Changing a minibinder against a UpxY family transcription antiterminator

Target, from Candidatus Parabacteroides intestinipullorum (possibly one domain of the protein): MIIPCENQEPASVWYALQTFYQKELEVEAYLKENGYTPFIPRLYRETVNAEGVKSRKLHPAVHNLLFLPKEDDGHRQTRILANCPVPVRVMRHRDTGEPYEIPDRQMVEFRAVCDPNYSNTFYTTRTFADERPGKRVRVKQGLFKGLEGKLVRYQSHYYVVVCLVDLGVFLRISRWYCEPLDD

Starting binder, 67 residues: NKYMTIKDFVLIFVDQAIENVDDEESKEYLKSLYKKAKSLKDSDSSKLLEVLQLADEVIIEEEEKKQ

Computed backbone of the complex, before any changes:
Amino acid sequence: MIIPCENQEPASVWYALQTFYQKELEVEAYLKENGYTPFIPRLYRETVNAEGVKSRKLHPAVHNLLFLPKEDDGHRQTRILANCPVPVRVMRHRDTGEPYEIPDRQMVEFRAVCDPNYSNTFYTTRTFADERPGKRVRVKQGLFKGLEGKLVRYQSHYYVVVCLVDLGVFLRISRWYCEPLDD
Amino acid sequence: NKYMTIKDFVLIFVDQAIENVDDEESKEYLKSLYKKAKSLKDSDSSKLLEVLQLADEVIIEEEEKKQ
């Protein structure tokens, strides 16, 4: 018996929601009040006050953007979105009018990097992150399954490192959850 | 395939920004970001997020001018 290739059909998918004039937090609040759990990508940003004191504060990584898990029976979800007091729309194909659907597997990296509910994350400069030795890996199990990055050992812990504009994001992950990427 | 990768989403996001921004210099910059994103692999997630953030900065600047 030939075992089929790994299933290409995702277990769950996400809609991308677009709003305007930076009202994503208002949309988030409305959806939460109605029993939904949207995801807004967030990153820590370093700020310096007038006295030179540095602090890190979460803020949206990308404005006007939310992701919402698609419900199998979407009648209520569609009605709730239509009733939002702030303009919001599901991003759709122009040709067909069908909503874009993003498999959960594809969302993993945004959630691992940008979801404030994930723990064991720290940030450093991109230069510092780039200088750390390590090989490219894919996380094969755990909360960060599907994440790809550089496996780094730093201060007695293993991290998968993802680099952004000026930041390196270190996600604490067991090396036993990682496999090398084929090169 | 009816399912979108994050790369596909990034390309769509930038393409919509190109359509909605009035300034020609900004459009050309966004077009360069589109070309950059198109050349990336699906697995280049951090670079794709960087493109999203750069495009977002252009969109936000445009919105602030209109307020």
């Amino acid at each position: 018996m030939i075992i089929p290739c790994e299933n290409q059909e995702p277990a769950s998918v996400w809609y991308a929601l677009q709003t305007f004039y930076q009202k994503e937090l208002e949309v988030e609040a409305y959806l939460k009040e109605n029993g939904y759990t949207p995801f807004i990508p967030r990153l820590y940003r370093e700020t310096v006050n007038a006295e030179g004191v540095k602090s890190r504060k979460l803020h949206p990584a990308v404005h006007n953007l939310l992701f919402l898990p698609k419900e199998d029976d979407g009648h209520r979800q569609t009605r709730i979105l239509a009733n939002c007091p702030v303009p919001v729309r599901v991003m759709r194909h122009r040709d067909t009018g069908e909503p874009y659907e993003i498999p959960d597997r594809q969302m993993v990296e945004f959630r691992a990097v940008c979801d404030p509910n994930y723990s064991n994350t720290f940030y450093t400069t991109r230069t510092f992150a780039d200088e750390r030795p390590g090989k490219r890996v894919r996380v094969k199990q755990g909360l960060f399954k599907g994440l790809e990055g550089k496996l780094v050992r730093y201060q007695s812990h293993y991290y998968v490192v993802v680099c952004l504009v000026d930041l390196g994001v270190f996600l604490r992950i067991s090396r036993w959850y990682c496999e090398p990427l084929d090169d | 395939n009816k399912y979108m990768t994050i790369k596909d989403f990034v390309l769509i996001f930038v393409d919509q920004a190109i359509e909605n921004v009035d300034d020609e210099e900004s459009k050309e910059y966004l077009k360069s970001l589109y070309k950059k994103a198109k050349s990336l692999k699906d697995s280049d997630s951090s670079k794709l997020l960087e493109v999203l953030q750069l495009a977002d900065e252009v969109i936000i600047e445009e919105e602030e001018k209109k307020q």

The binder's opening loop lies along target residues Tyr100 to Gln106, and its first helix covers a hydrophobic patch that includes the target's Leu65, Phe67 and Met91. Its third helix runs past the target's Phe110 and Cys114 to the loop holding Val62 and His63. All structures and binding outcomes here are computed estimates, and none has been measured.

Each step changes the baseline, the best design so far. Changed residues are always the binder's, and the partners they contact are the target's.

Step 1. Binder Glu50, in the third helix, rests against target Val165. What follows from changing Glu50 to Phe? Result: Predicted binding is about the same, and the baseline stays. The ring meets Leu147, Val162 and Val169, but the binder shifts and hydrogen bonds to Glu109 and Ala61 disappear. The hydrophobic gain may simply offset the polar loss.

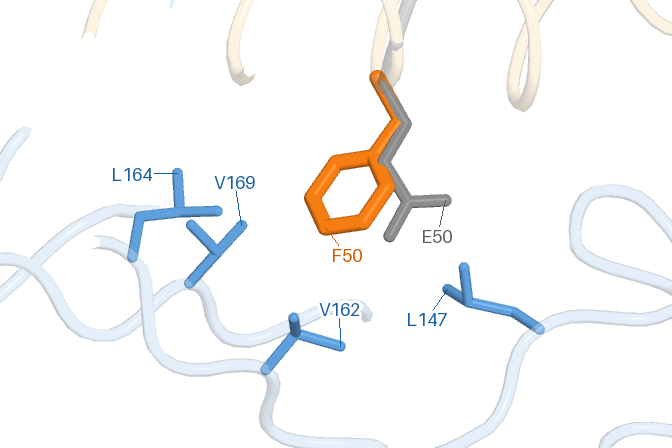
Glu50 to Phe near target Leu147, Val162, Leu164 and Val169, with the old side chain gray, the new one orange and target residues blue. Dashes in these pictures mark polar contacts in a single prediction; the discussion ignores those that don't recur across predictions.

Step 2. Lys47, also in the third helix, has no lasting target contact. How does Lys47 to Ala fare? Result: The variant is expected to be a stronger binder and becomes the baseline. Ala47 makes no contact either. Elsewhere, binder Ile6 gains Ile102, Phe9 gains Tyr100 and Ser45 gains Val113, while hydrogen bonds to Gln18 and Glu109 go. The effect seems indirect, perhaps because alanine favors a helix.

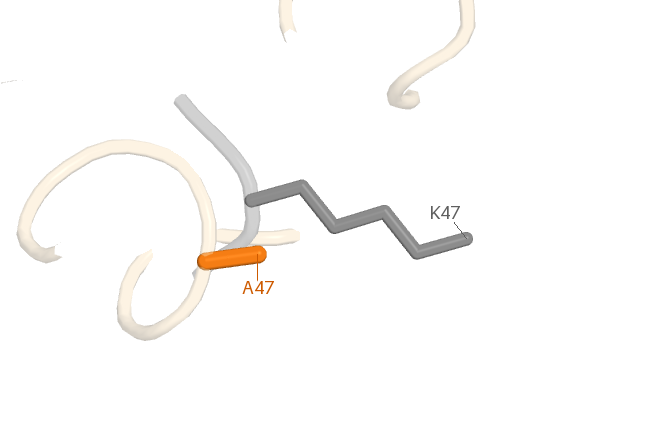
Lys47 to Ala, with no target residue close enough to draw.

Step 3. Binder Leu49 now nestles among target Leu43, Phe110 and Cys114. What does Leu49 to Tyr do? Result: The change is predicted to impair binding and is dropped. Tyr49 keeps only Phe110, and binder Ile6 and Phe9 lose Ile102. In this variant, the larger ring apparently fails to settle into the hydrophobic surface that leucine covered.

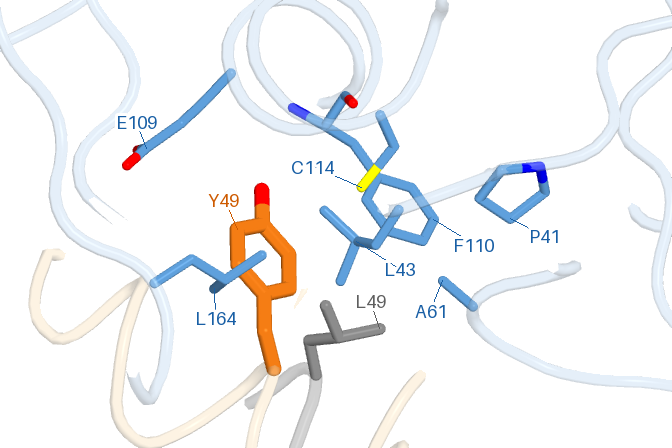
Leu49 to Tyr among target Pro41, Leu43, Ala61, Phe110 and Cys114.

Step 4. Thr5, in the opening loop, touches target Gln106, and Leu52, in the third helix, touches Phe110. What happens with Thr5 to His plus Leu52 to Phe? Result: Predicted binding is much weaker, so neither is kept. His5 has no stable partner, Phe52 meets Val62 instead of Phe110, and the binder moves, pulling its Tyr3 from Glu9, Pro10 and Glu101. Either bulkier side chain could be responsible.

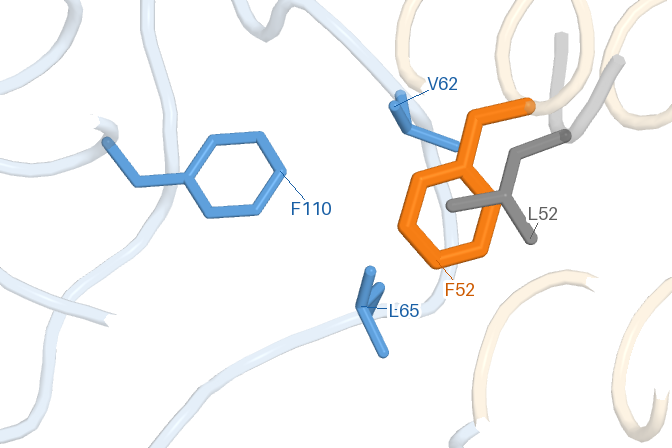
Leu52 to Phe beside target Val62, Leu65 and Phe110.

Step 5. Thr5 sits against target Gln106, and third-helix Gln53 against Ala61. How do Thr5 to Ile and Gln53 to Arg perform together? Result: The variant is predicted to bind far worse and is discarded. Ile5 retains Gln106 and Arg53 adds Leu43, but the binder repositions and its Leu49 loses Leu43. Threonine just before a helix often caps it with its hydroxyl, which isoleucine cannot do, though arginine may also contribute.

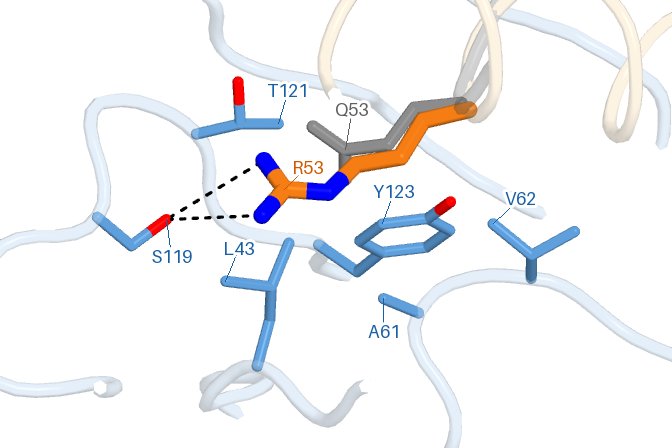
Gln53 to Arg near target Leu43, Ala61, Val62 and Tyr123.

Step 6. Met4, in the opening loop, contacts target Tyr100 and Ile102 and forms a backbone hydrogen bond with Glu101, while Gln53 touches Ala61. What comes of Met4 to Thr with Gln53 to Trp? Result: This is expected to be a weaker binder, and the baseline holds. Thr4 keeps the backbone bond and Tyr100 but loses Ile102, and binder Lys2 loses its salt bridge to Glu101. Trp53 adds Leu43 and Val165. A small polar residue may cover Ile102 poorly, but the changes cannot be judged separately.

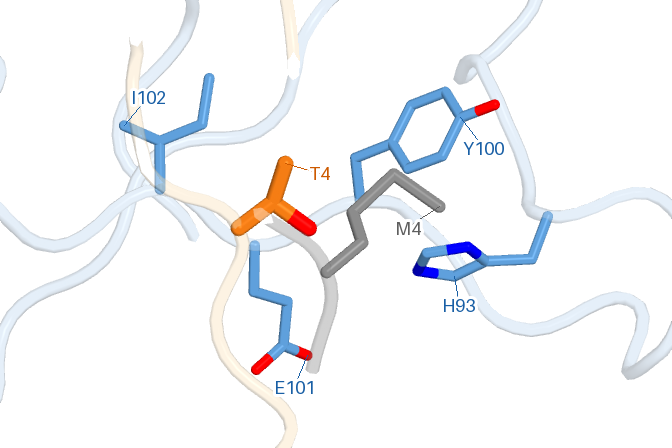
Met4 to Thr beside target His93, Tyr100, Glu101 and Ile102.

Step 7. Glu19, in the first helix, forms a salt bridge with target Arg94, and Glu64, in the third, grazes Gln22. What is the effect of Glu19 to Gln and Glu64 to Lys? Result: Predicted binding is far weaker, and both are set aside. Neutral Gln19 only brushes Arg94, and Lys64 finds no regular partner. The lost charge pair is a plausible cause, although making the binder more positive at position 64 may matter too.

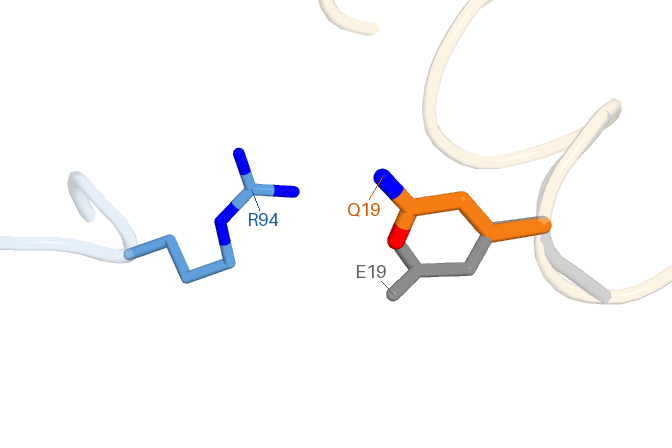
Glu19 to Gln next to target Arg94.

Step 8. First-helix Phe13 lightly touches target Val62. Third-helix Asp56 lies against Val62 and His63, hydrogen bonding to the histidine's backbone and side chain. How do Phe13 to Tyr and Asp56 to Glu turn out? Result: The pair is predicted to impair binding greatly and is not kept. Tyr13 skims Val62 and Met91. Glu56 stays beside Val62 and His63 without the hydrogen bonds, suggesting that its extra carbon misplaces the carboxylate. The tyrosine's share is unknown.

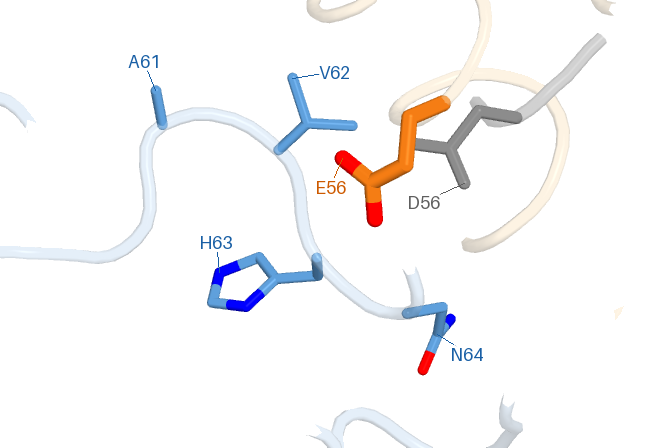
Asp56 to Glu beside target Ala61, Val62, His63 and Asn64.

Step 9. Val51, in the third helix, has no persistent target contact. What does Val51 to Ile bring? Result: The variant is expected to be a much weaker binder and is dropped. Ile51 also stays clear of the target, while binder Phe9 loses Tyr100 and Ile102. The contacts hardly explain so large an effect, though the added methyl group might disturb the binder's own packing.

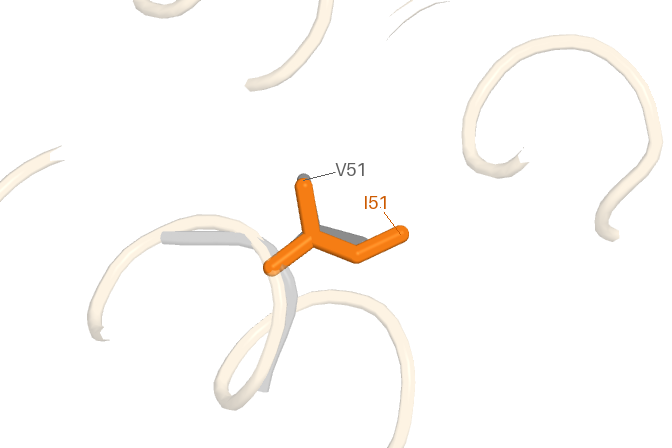
Val51 to Ile, with no target residue near enough to show.

Step 10. Tyr3, in the opening loop, hydrogen bonds to target Glu9 and lies among Pro10, Val13, Glu101 and Pro103, while Phe13 grazes Val62. What follows from Tyr3 to Ile with Phe13 to Asn? Result: The design is predicted to bind far worse, and the baseline stands. No reliable binding arrangement emerges, so new contacts cannot be read. Isoleucine lacks tyrosine's broad ring and hydroxyl, and asparagine removes hydrophobic bulk from the first helix. Either could be costly.

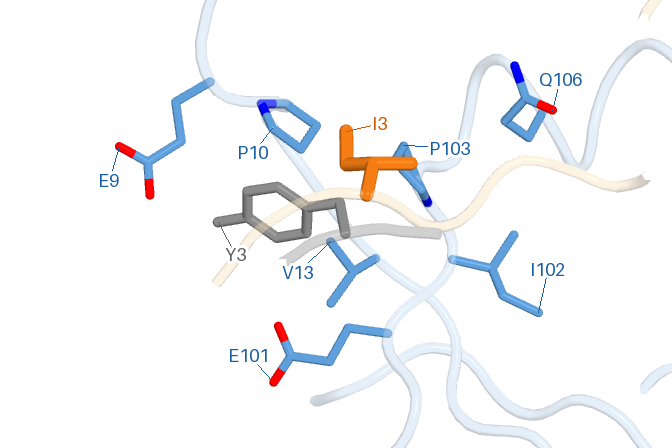
Tyr3 to Ile among target Glu9, Pro10, Val13, Glu101 and Pro103.

Step 11. Ile6, at the start of the first helix, fits against target Ile102, Gln106 and Phe110, and its backbone hydrogen bonds to Gln106. How does Ile6 to Gln fare? Result: Predicted binding is much weaker, so isoleucine stays. Gln6 makes only a glancing contact with Gln106. The binder shifts, its Thr5 leaving Gln106 and its Tyr3 leaving Glu9 and Pro10. Glutamine probably matches neither the shape nor the largely hydrophobic character of this spot.

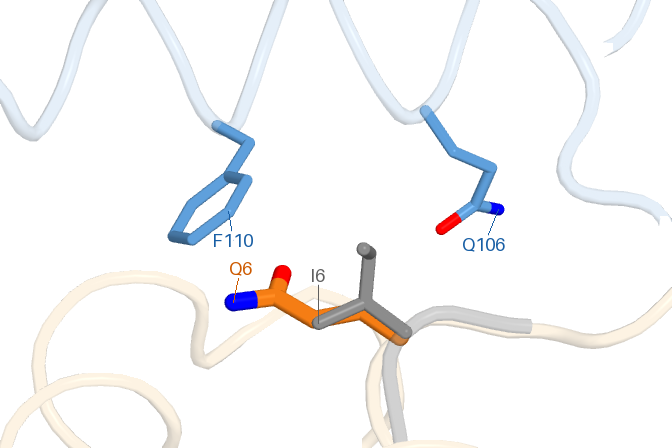
Ile6 to Gln near target Gln106 and Phe110.

Step 12. In the third helix, Ser45 touches target Val113 and Leu52 touches Phe110. What happens with Ser45 to Thr and Leu52 to Phe? Result: The changes are predicted to impair binding and are left out. Thr45 trades Val113 for a hydrogen bond to Glu109, and Phe52 reaches Val62 and Leu65 as well as Phe110. These contacts look favorable and do not explain the decline. Both variants with Phe52 fare worse, but neither tests it alone.

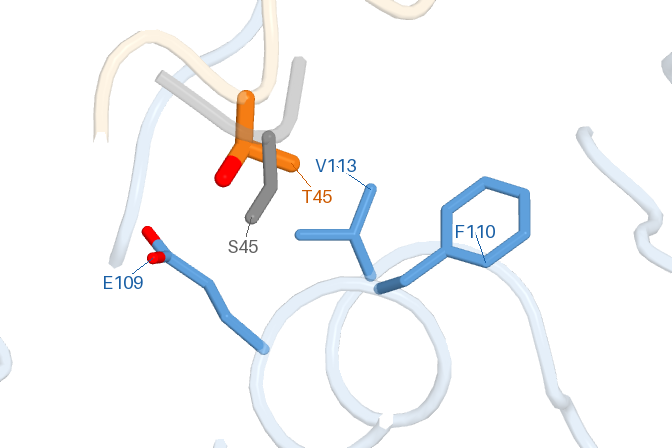
Ser45 to Thr beside target Glu109, Phe110 and Val113.

Step 13. Thr5 contacts target Gln106, and Leu49 contacts Leu43, Phe110 and Cys114. What is the outcome of Thr5 to Leu with Leu49 to Phe? Result: This is expected to be a far weaker binder, and neither change is carried forward. Leu5 keeps Gln106, and Phe49 spans Pro41, Ala61, Phe110 and Cys114, yet the binder moves and its Tyr3 loses the bond to Glu9. Every Thr5 replacement has accompanied a shift and a large decline, which fits a capping role without isolating it.

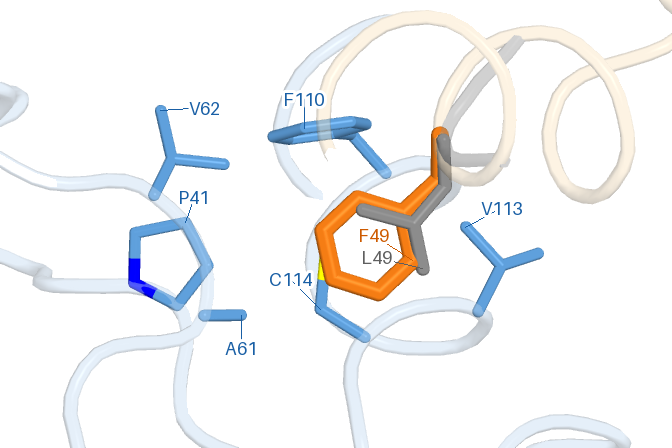
Leu49 to Phe among target Pro41, Ala61, Phe110, Val113 and Cys114.

Step 14. Ile6 lies against target Ile102, Gln106 and Phe110, with a backbone hydrogen bond to Gln106. What does Ile6 to Leu do? Result: The variant is predicted to bind much worse and is discarded. Like glutamine, leucine merely brushes Gln106, the binder is displaced, and its Tyr3 and Thr5 lose contacts. Since leucine is hydrophobic and equal in size, the site probably depends on isoleucine's branching next to the backbone.

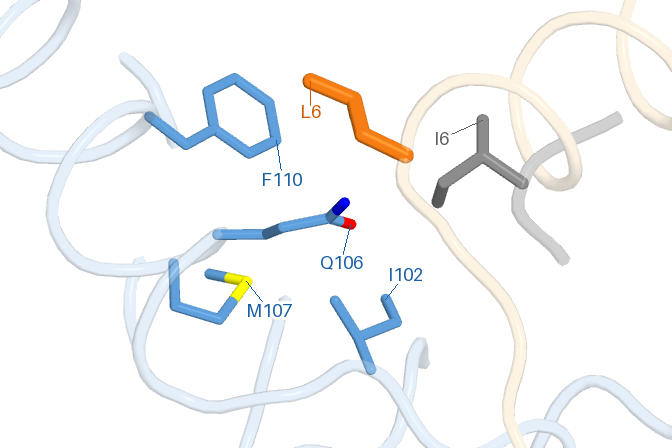
Ile6 to Leu near target Ile102, Gln106, Met107 and Phe110.

Step 15. In the baseline, first-helix Gln16 hydrogen bonds to target Tyr100, and Glu64 just reaches Gln22. How do Gln16 to Met and Glu64 to Arg perform? Result: Predicted binding is weaker, and the baseline remains. Met16 exchanges the hydrogen bond for hydrophobic contact with Met91, Arg64 has no steady partner, and binder Ile6 and Phe9 lose Ile102. The lost bond or the charge reversal could be the cause.

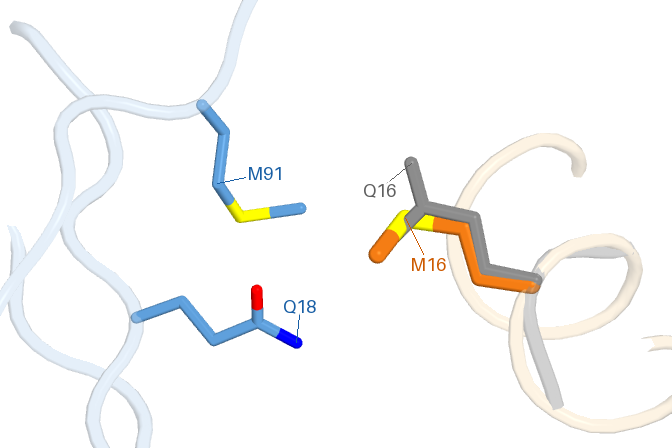
Gln16 to Met beside target Gln18 and Met91.

Step 16. Glu57, in the third helix, has no consistent target contact. What comes of Glu57 to Asp? Result: The change is predicted to impair binding and is dropped. Asp57 has no partner either, so the contacts offer no explanation. Aspartate's lower tendency to form a helix is one possibility.

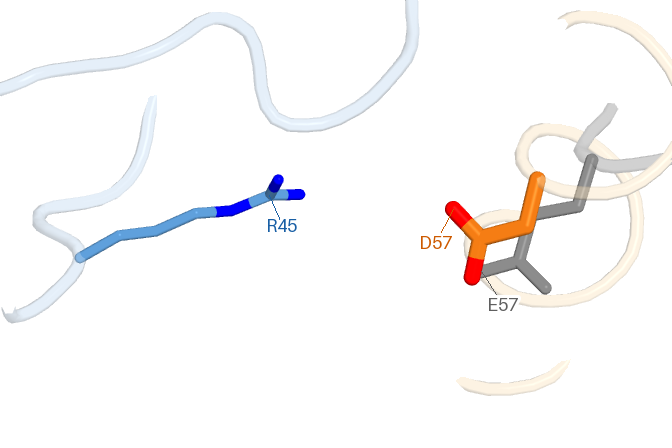
Glu57 to Asp near target Arg45.

Step 17. Met4 touches target Tyr100 and Ile102 and bonds through its backbone to Glu101, while Leu49 touches Leu43, Phe110 and Cys114. What follows from Met4 to Ile with Leu49 to Tyr? Result: The design is predicted to bind better and becomes the baseline. Ile4 preserves methionine's contacts, and Tyr49 now spreads across Pro41, Ala61, Phe110, Val113 and Cys114. Binder Phe9 loses Tyr100 and Ile102, so those contacts seem dispensable. Tyr49 without Ile4 fared worse in step 3. Perhaps branched isoleucine steadies the loop in a way that lets the ring settle, though Ile4 is never tested alone.

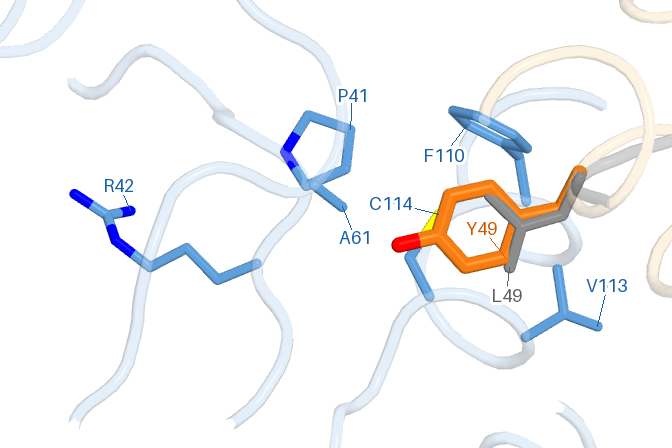
Leu49 to Tyr among target Pro41, Arg42, Ala61, Phe110, Val113 and Cys114.

Step 18. Ser43, in the loop before the third helix, grazes target Glu109. How does Ser43 to Ala turn out? Result: Predicted binding is essentially unchanged, so serine stays. Ala43 has no lasting target contact, suggesting that the hydroxyl contributes little at this edge.

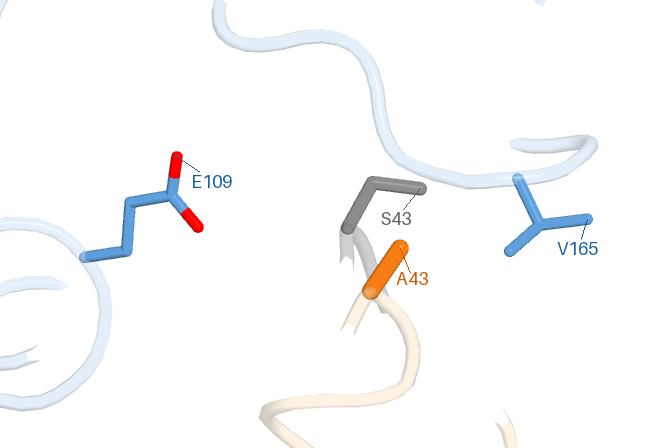
Ser43 to Ala near target Glu109 and Val165.

The best design comes from step 17 and carries Met4 to Ile, Lys47 to Ala and Leu49 to Tyr. It is expected to be a much stronger binder than the starting design, and its interface is modelled with confidence.

Final binder: NKYITIKDFVLIFVDQAIENVDDEESKEYLKSLYKKAKSLKDSDSSALYEVLQLADEVIIEEEEKKQ

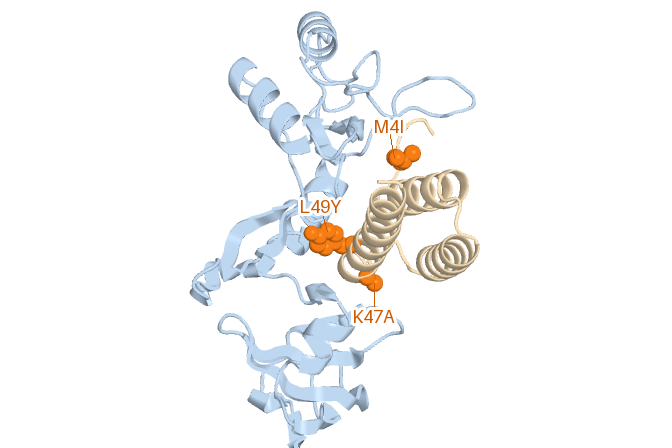
The whole final complex, with the target pale blue, the binder pale orange and side chains that differ from the start as orange spheres.

Against this target, the predictions favor a closely fitted opening segment: binder Tyr3 bonding to target Glu9, hydrophobic Ile4 over Tyr100 and Ile102, Thr5 beside Gln106, and Ile6 against Ile102 and Phe110. Isoleucine at position 6 has the clearest support. Binder Phe9, never varied, covers target Ala16, Leu65, Phe67 and Met91.

Along the third helix, they favor Ala47, Leu52 against target Val62 and Phe110, and Tyr49 across Phe110, Val113 and Cys114, provided Ile4 accompanies it. Binder Asp56 hydrogen bonding to target His63 and binder Glu19 pairing with target Arg94 appear worth keeping, though that evidence comes from paired changes.

The predictions argue against glutamine or leucine at binder position 6 and, less certainly, against replacing Thr5, enlarging Leu52 or Gln53, or placing a positive charge at position 64. They also caution against seemingly mild swaps away from the target, such as Val51 to Ile and Glu57 to Asp.